The target is ferrous iron transport protein A from an unclassified Candidatus Omnitrophota bacterium, possibly just one domain of it.

Target sequence: MCGVKEVSLVRLKVGHKAKVLDISGGKGLENKLMSMGVYKNKEISKLSHIGLKGPVVIKVGRTILALGHGIAEKIIVEA

Starting minibinder: QNFDDFDDFFPVDETEEQAETLLKAFEEAAEKAAKKNPELREDFEEILEIIKKNPKDVSLKTLKYLLKYVKKQL

The predicted pose of the binder on its target:
């Protein structure tokens, strides 16, 4: 039984959309991601993930971003 | 270790040409990396399709990061 499913962006399936629930990397990371359009309650789409430990490519609004694996792990989404 | 720069940017009037140059470099490096690491080929091809479909939606920072990543796979 799963209620609200929270996963890191790394674990979100490619091709799926999800809403950002939390960014767990501290205020510096939160500010950097916010300046790129990634913030709590923002809907994002996972477009690609290179290998198991490579970058995660997302779409946020109209912008396509690549996030390092470690950063992507710290972005928690509702899948 | 210059990947830690917070304010990484290019001059505005040259941005589109720089994006095309980075994309071509990424495409060439990705093909070489795909030959060396066949398990990544589909991922590289998928990303190239995404970028080429809407190249103006992809920031220079994203292109630089992807190129840097692919070169590490060589």
């Amino acid at each position: 039984m799963c209620g609200v499913k929270e996963v890191s962006l790394v674990r979100l399936k490619v091709g799926h959309k999800a809403k950002v629930l939390d960014i767990s990397g501290g205020k510096g990371l939160e500010n950097k991601l916010m300046s790129m359009g990634v913030y709590k309650n923002k809907e994002i789409s996972k477009l690609s993930h290179i290998g198991l430990k490579g970058p995660v490519v997302i779409k946020v609004g109209r912008t396509i971003l690549a996030l390092g694996h470690g950063i992507a792990e710290k972005i928690i989404v509702e899948a | 270790q210059n990947f830690d720069d917070f304010d990484d940017f290019f001059p505005v009037d040259e941005t589109e040409e720089q994006a095309e140059t980075l994309l071509k470099a990424f495409e060439e490096a990705a093909e070489k990396a795909a030959k060396k690491n066949p398990e990544l080929r589909e991922d590289f091809e998928e990303i190239l399709e995404i970028i080429k479909k809407n190249p103006k939606d992809v920031s220079l920072k994203t292109l630089k990061y992807l190129l840097k990543y692919v070169k590490k796979q060589l």

All structures and outcomes here come from computational prediction, and none has been confirmed by experiment.

The first candidate carries F6Y, E46Y, V58M and L66F. In the starting binder, our baseline, F6 has no steady contact, E46 hydrogen-bonds to target S48, V58 rests against target I64, and L66 against target P55 and A66. Predicted binding is greatly reduced, and the model cannot place the binder reliably. Three interface side chains grow at once, so crowding is plausible.

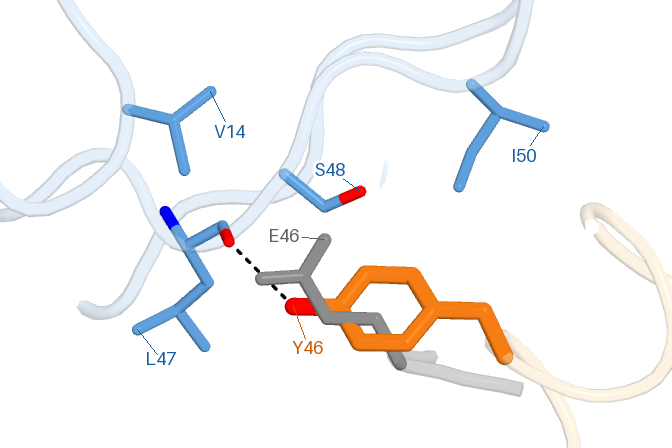
E46Y near target V14, L47, S48 and I50, with the old side chain gray, the new one orange and the target blue. Each close-up shows one of several predicted models, with close polar atoms joined by dashes; the discussion ignores those that don't recur across predictions.

Next come E46R, N54F, T62I and L66R. Besides E46 and L66, these replace N54, which grazes target I64, and T62, which lies against target L65 and A66 and hydrogen-bonds to the backbone of I64 and A66. The candidate ranks far worse, with no dependable binding mode. Isoleucine lacks threonine's hydroxyl and arginine brings charge to a nonpolar patch; either could be costly.

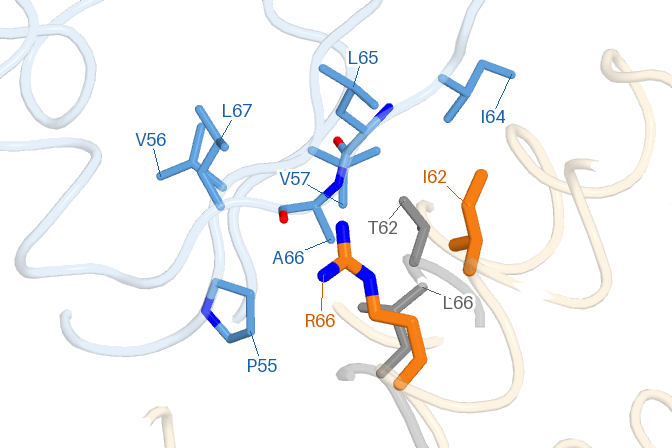
L66R and T62I laid onto the earlier pose, near target P55, V57, I64, L65 and A66.

E46K and T62L are then combined with D57E, in the binder loop where D57 touches target R62 and I64 and shares a backbone hydrogen bond with the latter. By the model, this candidate is much less likely to bind, and its placement is uncertain. Losing the hydroxyl at 62 is again a suspect, as is the charge reversal at 46.

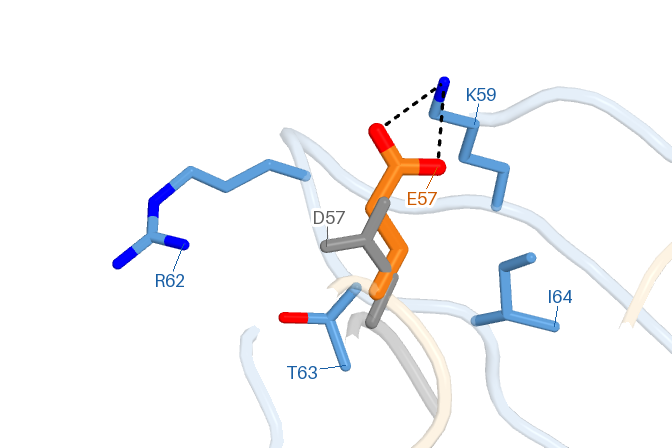
D57E near target K59, R62, T63 and I64.

D7A, T62S and Y65F change a residue with no steady contact, the same threonine, and a third-helix tyrosine lying over target P55, A66 and G68. Predicted binding improves, and this becomes the baseline. S62 keeps the contacts with target L65 and A66 and the hydrogen bond to A66, while binder S59 now supplies a backbone bond to target I64. F65 adds target L67 to the tyrosine's contacts. A small hydroxyl beside a plain aromatic ring may fit more snugly, though the credit cannot be divided.

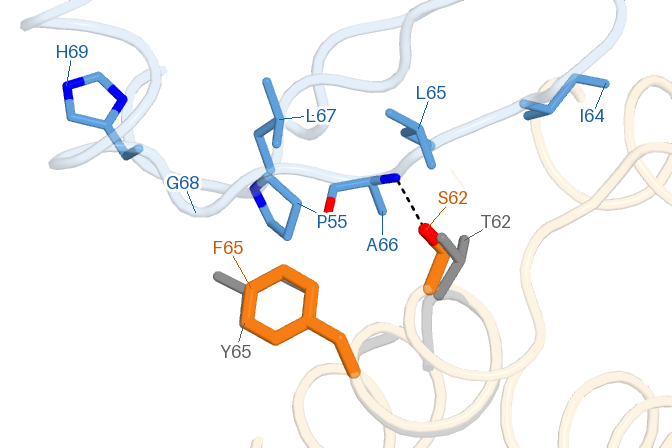
Y65F and T62S near target P55, I64, L65, A66, L67 and G68.

On that background come D5G, A30V, D57E and S59N. D5 and A30 have no steady contacts; D57 and S59 both bond to the backbone of target I64, and D57 also forms a salt bridge with target R62. The candidate is predicted to bind better, and all four mutations carry forward. Both backbone bonds survive, E57 pairs with target K59 instead, and N59 reaches target L65. Binder L66 gains target V57, while I47 loses target S48. The loop may sit better along the target strand, and D57E alone seems unlikely to explain the earlier setback.

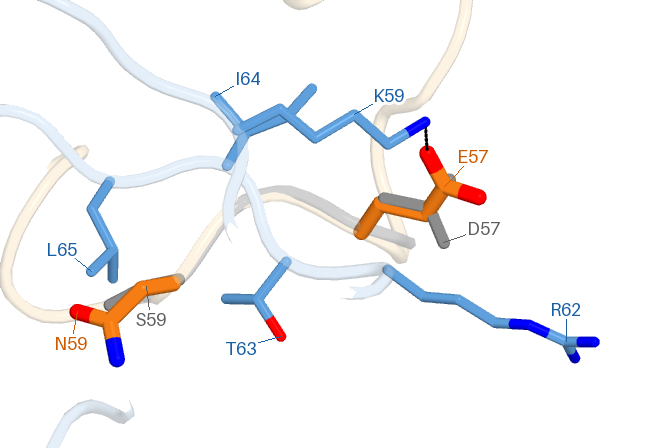
D57E and S59N near target K59, R62, I64 and L65.

The next candidate has L40V, E46I, I47V and L66F. L40 brushes target G51, and E46 now only skims target V14, L47 and S48. I47 touches target I50 and V57, and L66 touches target P55, V57 and A66. It ranks far worse. V40 and F66 reach target I50, but V47 loses it, F66 loses target V57, and F65 comes off target A66. The larger ring at 66 may disturb its neighbors' fit.

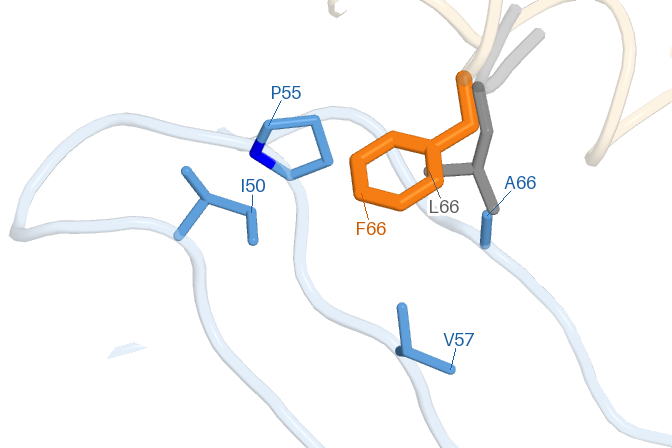
L66F near target I50, P55, V57 and A66.

N54L, E57I, N59L and L66V alter the leucine and three polar loop residues that all meet target I64. Predicted binding drops sharply, leaving no trustworthy pose. Backbone bonds need no particular side chain, but they do need the right loop shape, which hydrophobic replacements may not support.

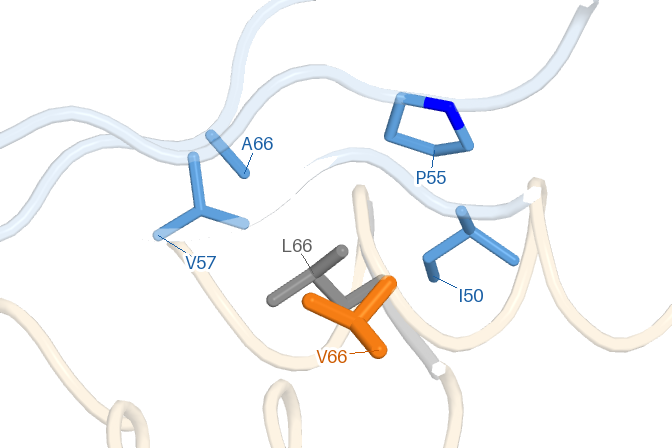
L66V laid onto the earlier pose, near target I50, P55, V57 and A66.

Another candidate combines D43I, I50V, E57P and S62G. D43 touches target I50 and hydrogen-bonds to the backbone of target G51, binder I50 meets target L47, and E57 and S62 bond to the target strand. The model finds it far less likely to bind and settles on no clear arrangement. Isoleucine and glycine offer no polar side chain, and proline has no amide hydrogen, so several hydrogen bonds may be lost together.

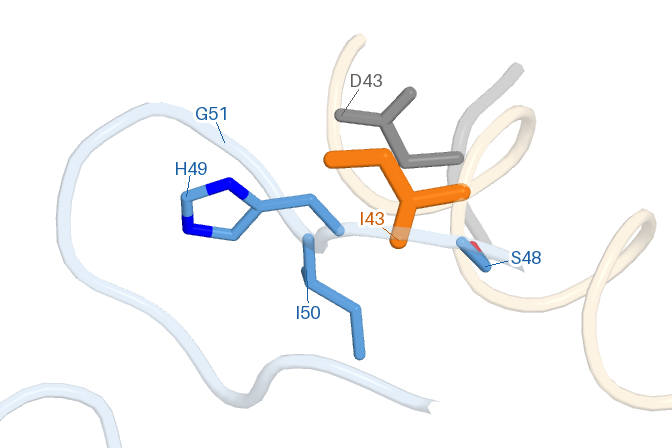
D43I laid onto the earlier pose, near target S48, H49, I50 and G51.

L40M, I50A and S62I change the binder's contacts with target G51, L47 and the L65–A66 pair, respectively. The result ranks far worse and cannot be docked with confidence. Alanine probably falls short of target L47, and position 62 again loses its hydroxyl.

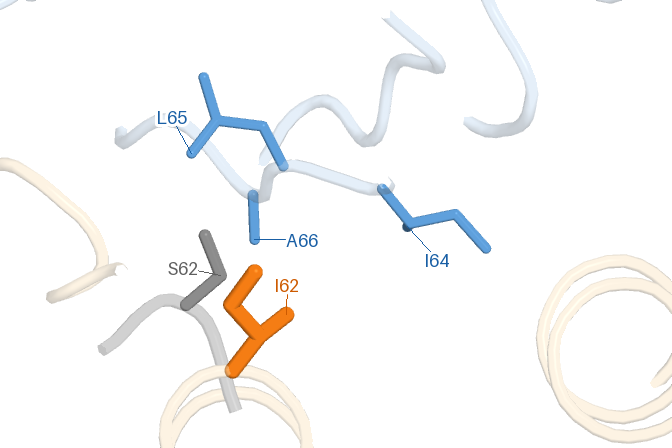
S62I near target I64, L65 and A66.

T21I changes a residue with no steady contact, while I47L reshapes the side chain against target I50 and V57. Predicted binding is essentially unchanged, and the baseline stays. Binder L47 keeps target I50 but loses V57, suggesting some latitude for an aliphatic residue of the same size.

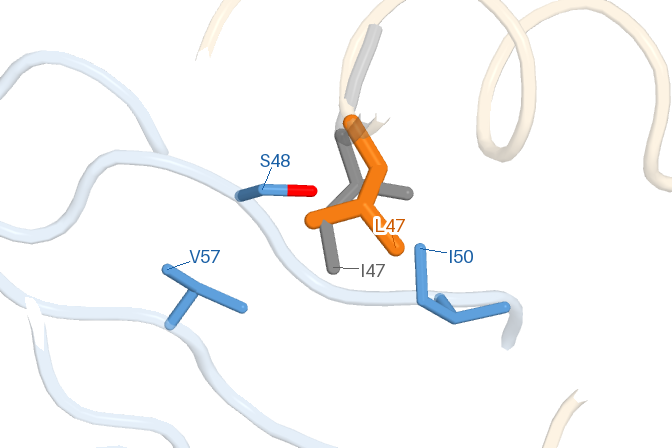
I47L near target S48, I50 and V57.

I47F comes with E57M, V58L and N59F, which replace three consecutive loop residues along target I64 and L65. This candidate is predicted to bind much worse, with no reliable pose. A ring may be too bulky at 47, or the more hydrophobic loop may lose its shape.

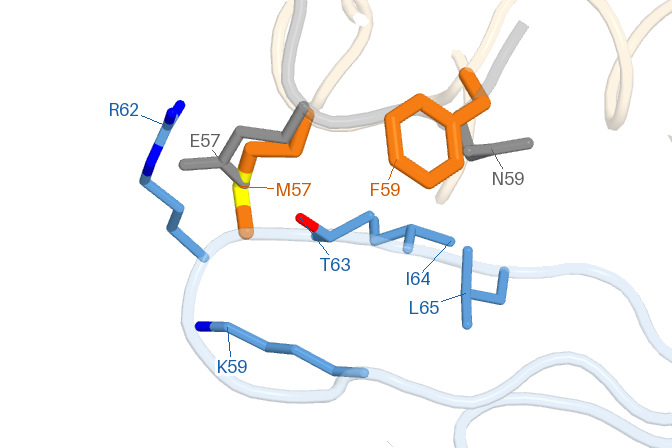
E57M and N59F near target K59, R62, I64 and L65.

N59G, F65A and L66Y alter the asparagine beside target I64 and L65 and the two helix residues covering target P55 and A66. Predicted binding is greatly reduced, and the binder's position is unresolved. Alanine would give up the ring's broad contact, which tyrosine next door may be poorly placed to restore.

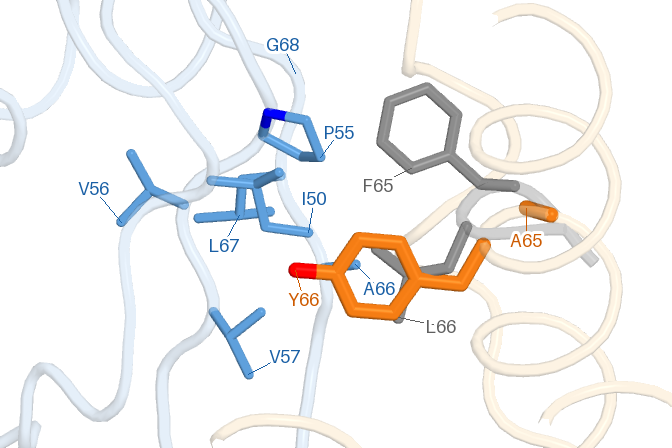
L66Y and F65A near target I50, P55, V57, A66, L67 and G68.

N59F and F65Q are tried with Y69L, replacing a tyrosine that lies across target I50, G54 and P55. The candidate ranks far worse, again without a credible complex. Both rings around target P55 are gone, and aromatic faces generally stack well on proline, though N59F could also contribute.

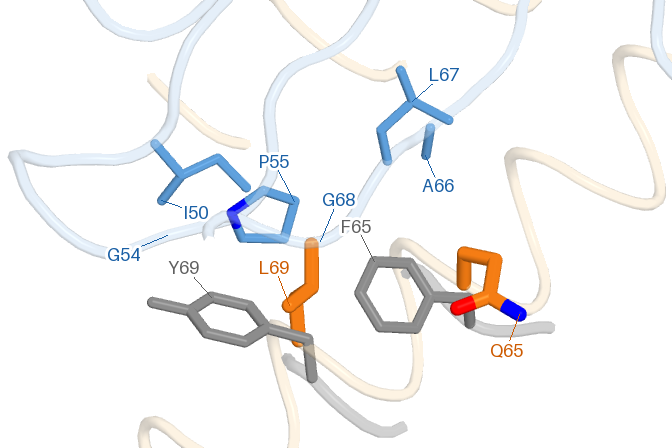
Y69L and F65Q laid onto the earlier pose, near target I50, G54, P55, A66 and G68.

A19R and E31K change two residues in the binder's first helix, neither in steady contact with the target. The model rates this candidate more likely to bind, making it the baseline. The new side chains make no steady contact either, and E57 keeps its backbone bond to target I64 but no longer packs against it. The contacts do not explain the gain; reducing the binder's negative charge is one possibility.

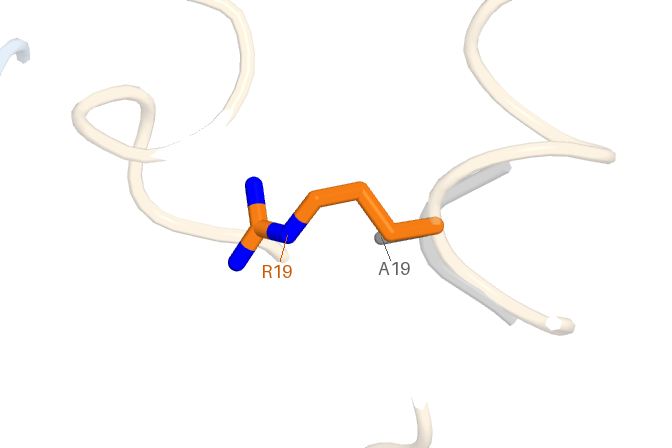
A19R, with no target residue close enough to draw.

F9Y, F44E, E57D and L66V follow. F9 has no steady contact, F44 rests against target I50, E57 bonds to target I64, and L66 covers target P55 and A66. Predicted binding is much reduced. D57 keeps the backbone bond and packs against I64, but E44 only grazes target I50, and V66 loses P55 and merely brushes I50 and A66. Thinner hydrophobic packing is the likely cost.

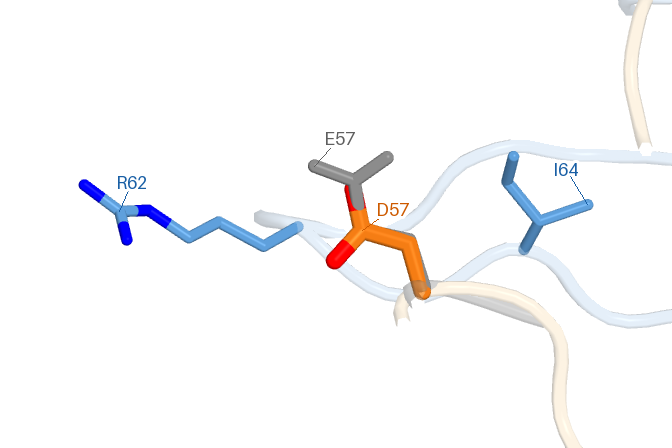
E57D near target R62 and I64.

The next set is L40I, D43T, E46N and Y69H. L40 and E46 make only glancing contacts, whereas D43 bonds to target G51 and Y69 spans target I50, G54 and P55. It ranks far worse. T43 still touches target I50 but loses the hydrogen bond, H69 misses target G54, and binder I47 shifts from target V57 to S48. A looser hold around target I50 and G51 may be responsible.

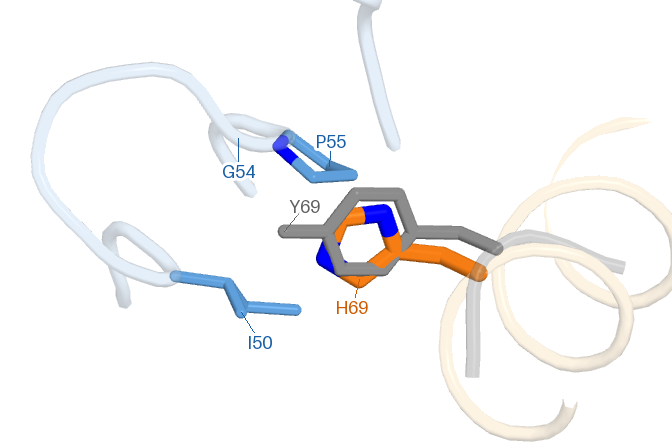
Y69H near target I50, G54 and P55.

D13P and L60I change two binder residues without steady target contacts. Predicted binding stays about the same, and neither is kept. The replacements also stay clear of the target, consistent with the small effect.

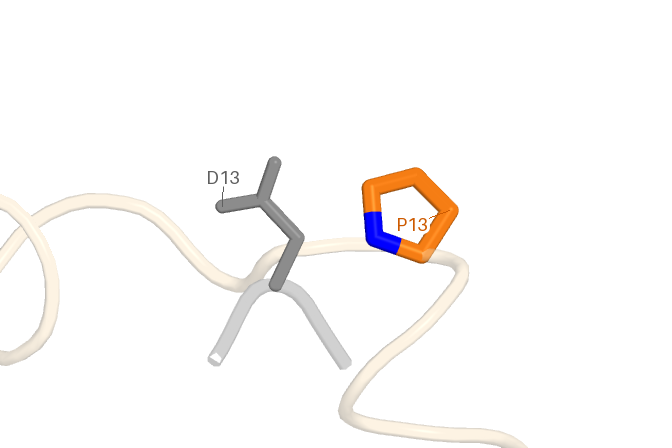
D13P, with the old binder laid onto the new pose and no target residue close enough to draw.

I50T and Y69R replace the isoleucine against target L47 and the tyrosine over target I50, G54 and P55. This candidate is predicted to bind worse and is set aside. T50 still reaches target L47, but R69 retains only P55; at target I64, binder N54 loses contact as E57 regains its packing. Both replacements are more polar and probably cover this nonpolar surface less well.

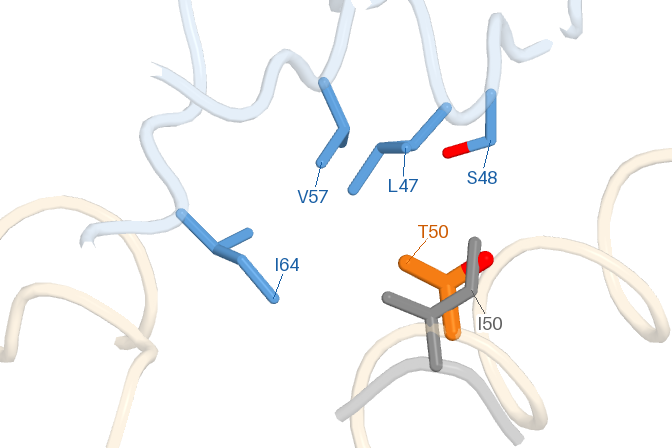
I50T near target L47, S48, V57 and I64.

The best design is therefore the A19R and E31K candidate, which also inherits D5G, D7A, A30V, D57E, S59N, T62S and Y65F. It ranks far better than the start, with a confidently predicted interface.

Final sequence: QNFDGFADFFPVDETEEQRETLLKAFEEAVKKAAKKNPELREDFEEILEIIKKNPKEVNLKSLKFLLKYVKKQL

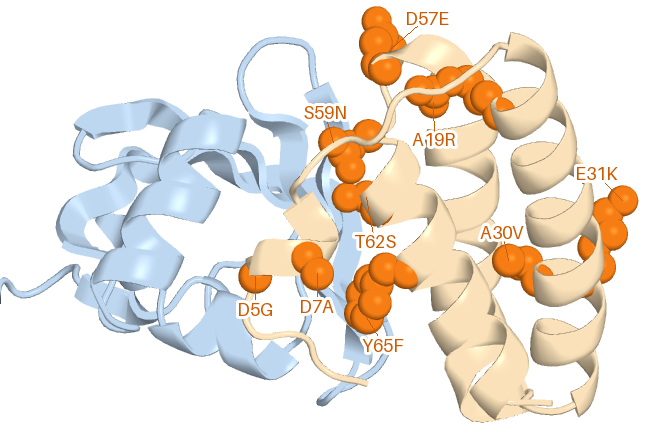
The whole final complex, with the target pale blue, the binder pale orange and side chains that differ from the start as orange spheres.

The predictions favor a binder that covers the target's nonpolar surface and hydrogen-bonds to its exposed backbone. In the binder's third helix, that means aromatic rings at 65 and 69 around target P55, leucine at 66, and a small hydroxyl residue at 62 bonding to target A66. In the second helix, they favor D43 for the bond to target G51, F44 against target I50, isoleucine or leucine at 47, and isoleucine at 50 against target L47. The connecting loop does best with polar residues at 57 and 59, flanking V58 and pairing their backbone with target I64.

The predictions disfavor hydrophobic replacements at binder 54, 57 and 59, loss of the hydroxyl at 62, shrinking the side chain at 50, replacing L66, and giving up either ring beside target P55. Because every candidate changes several residues together, these preferences are inferences from patterns, with no mutation tested alone.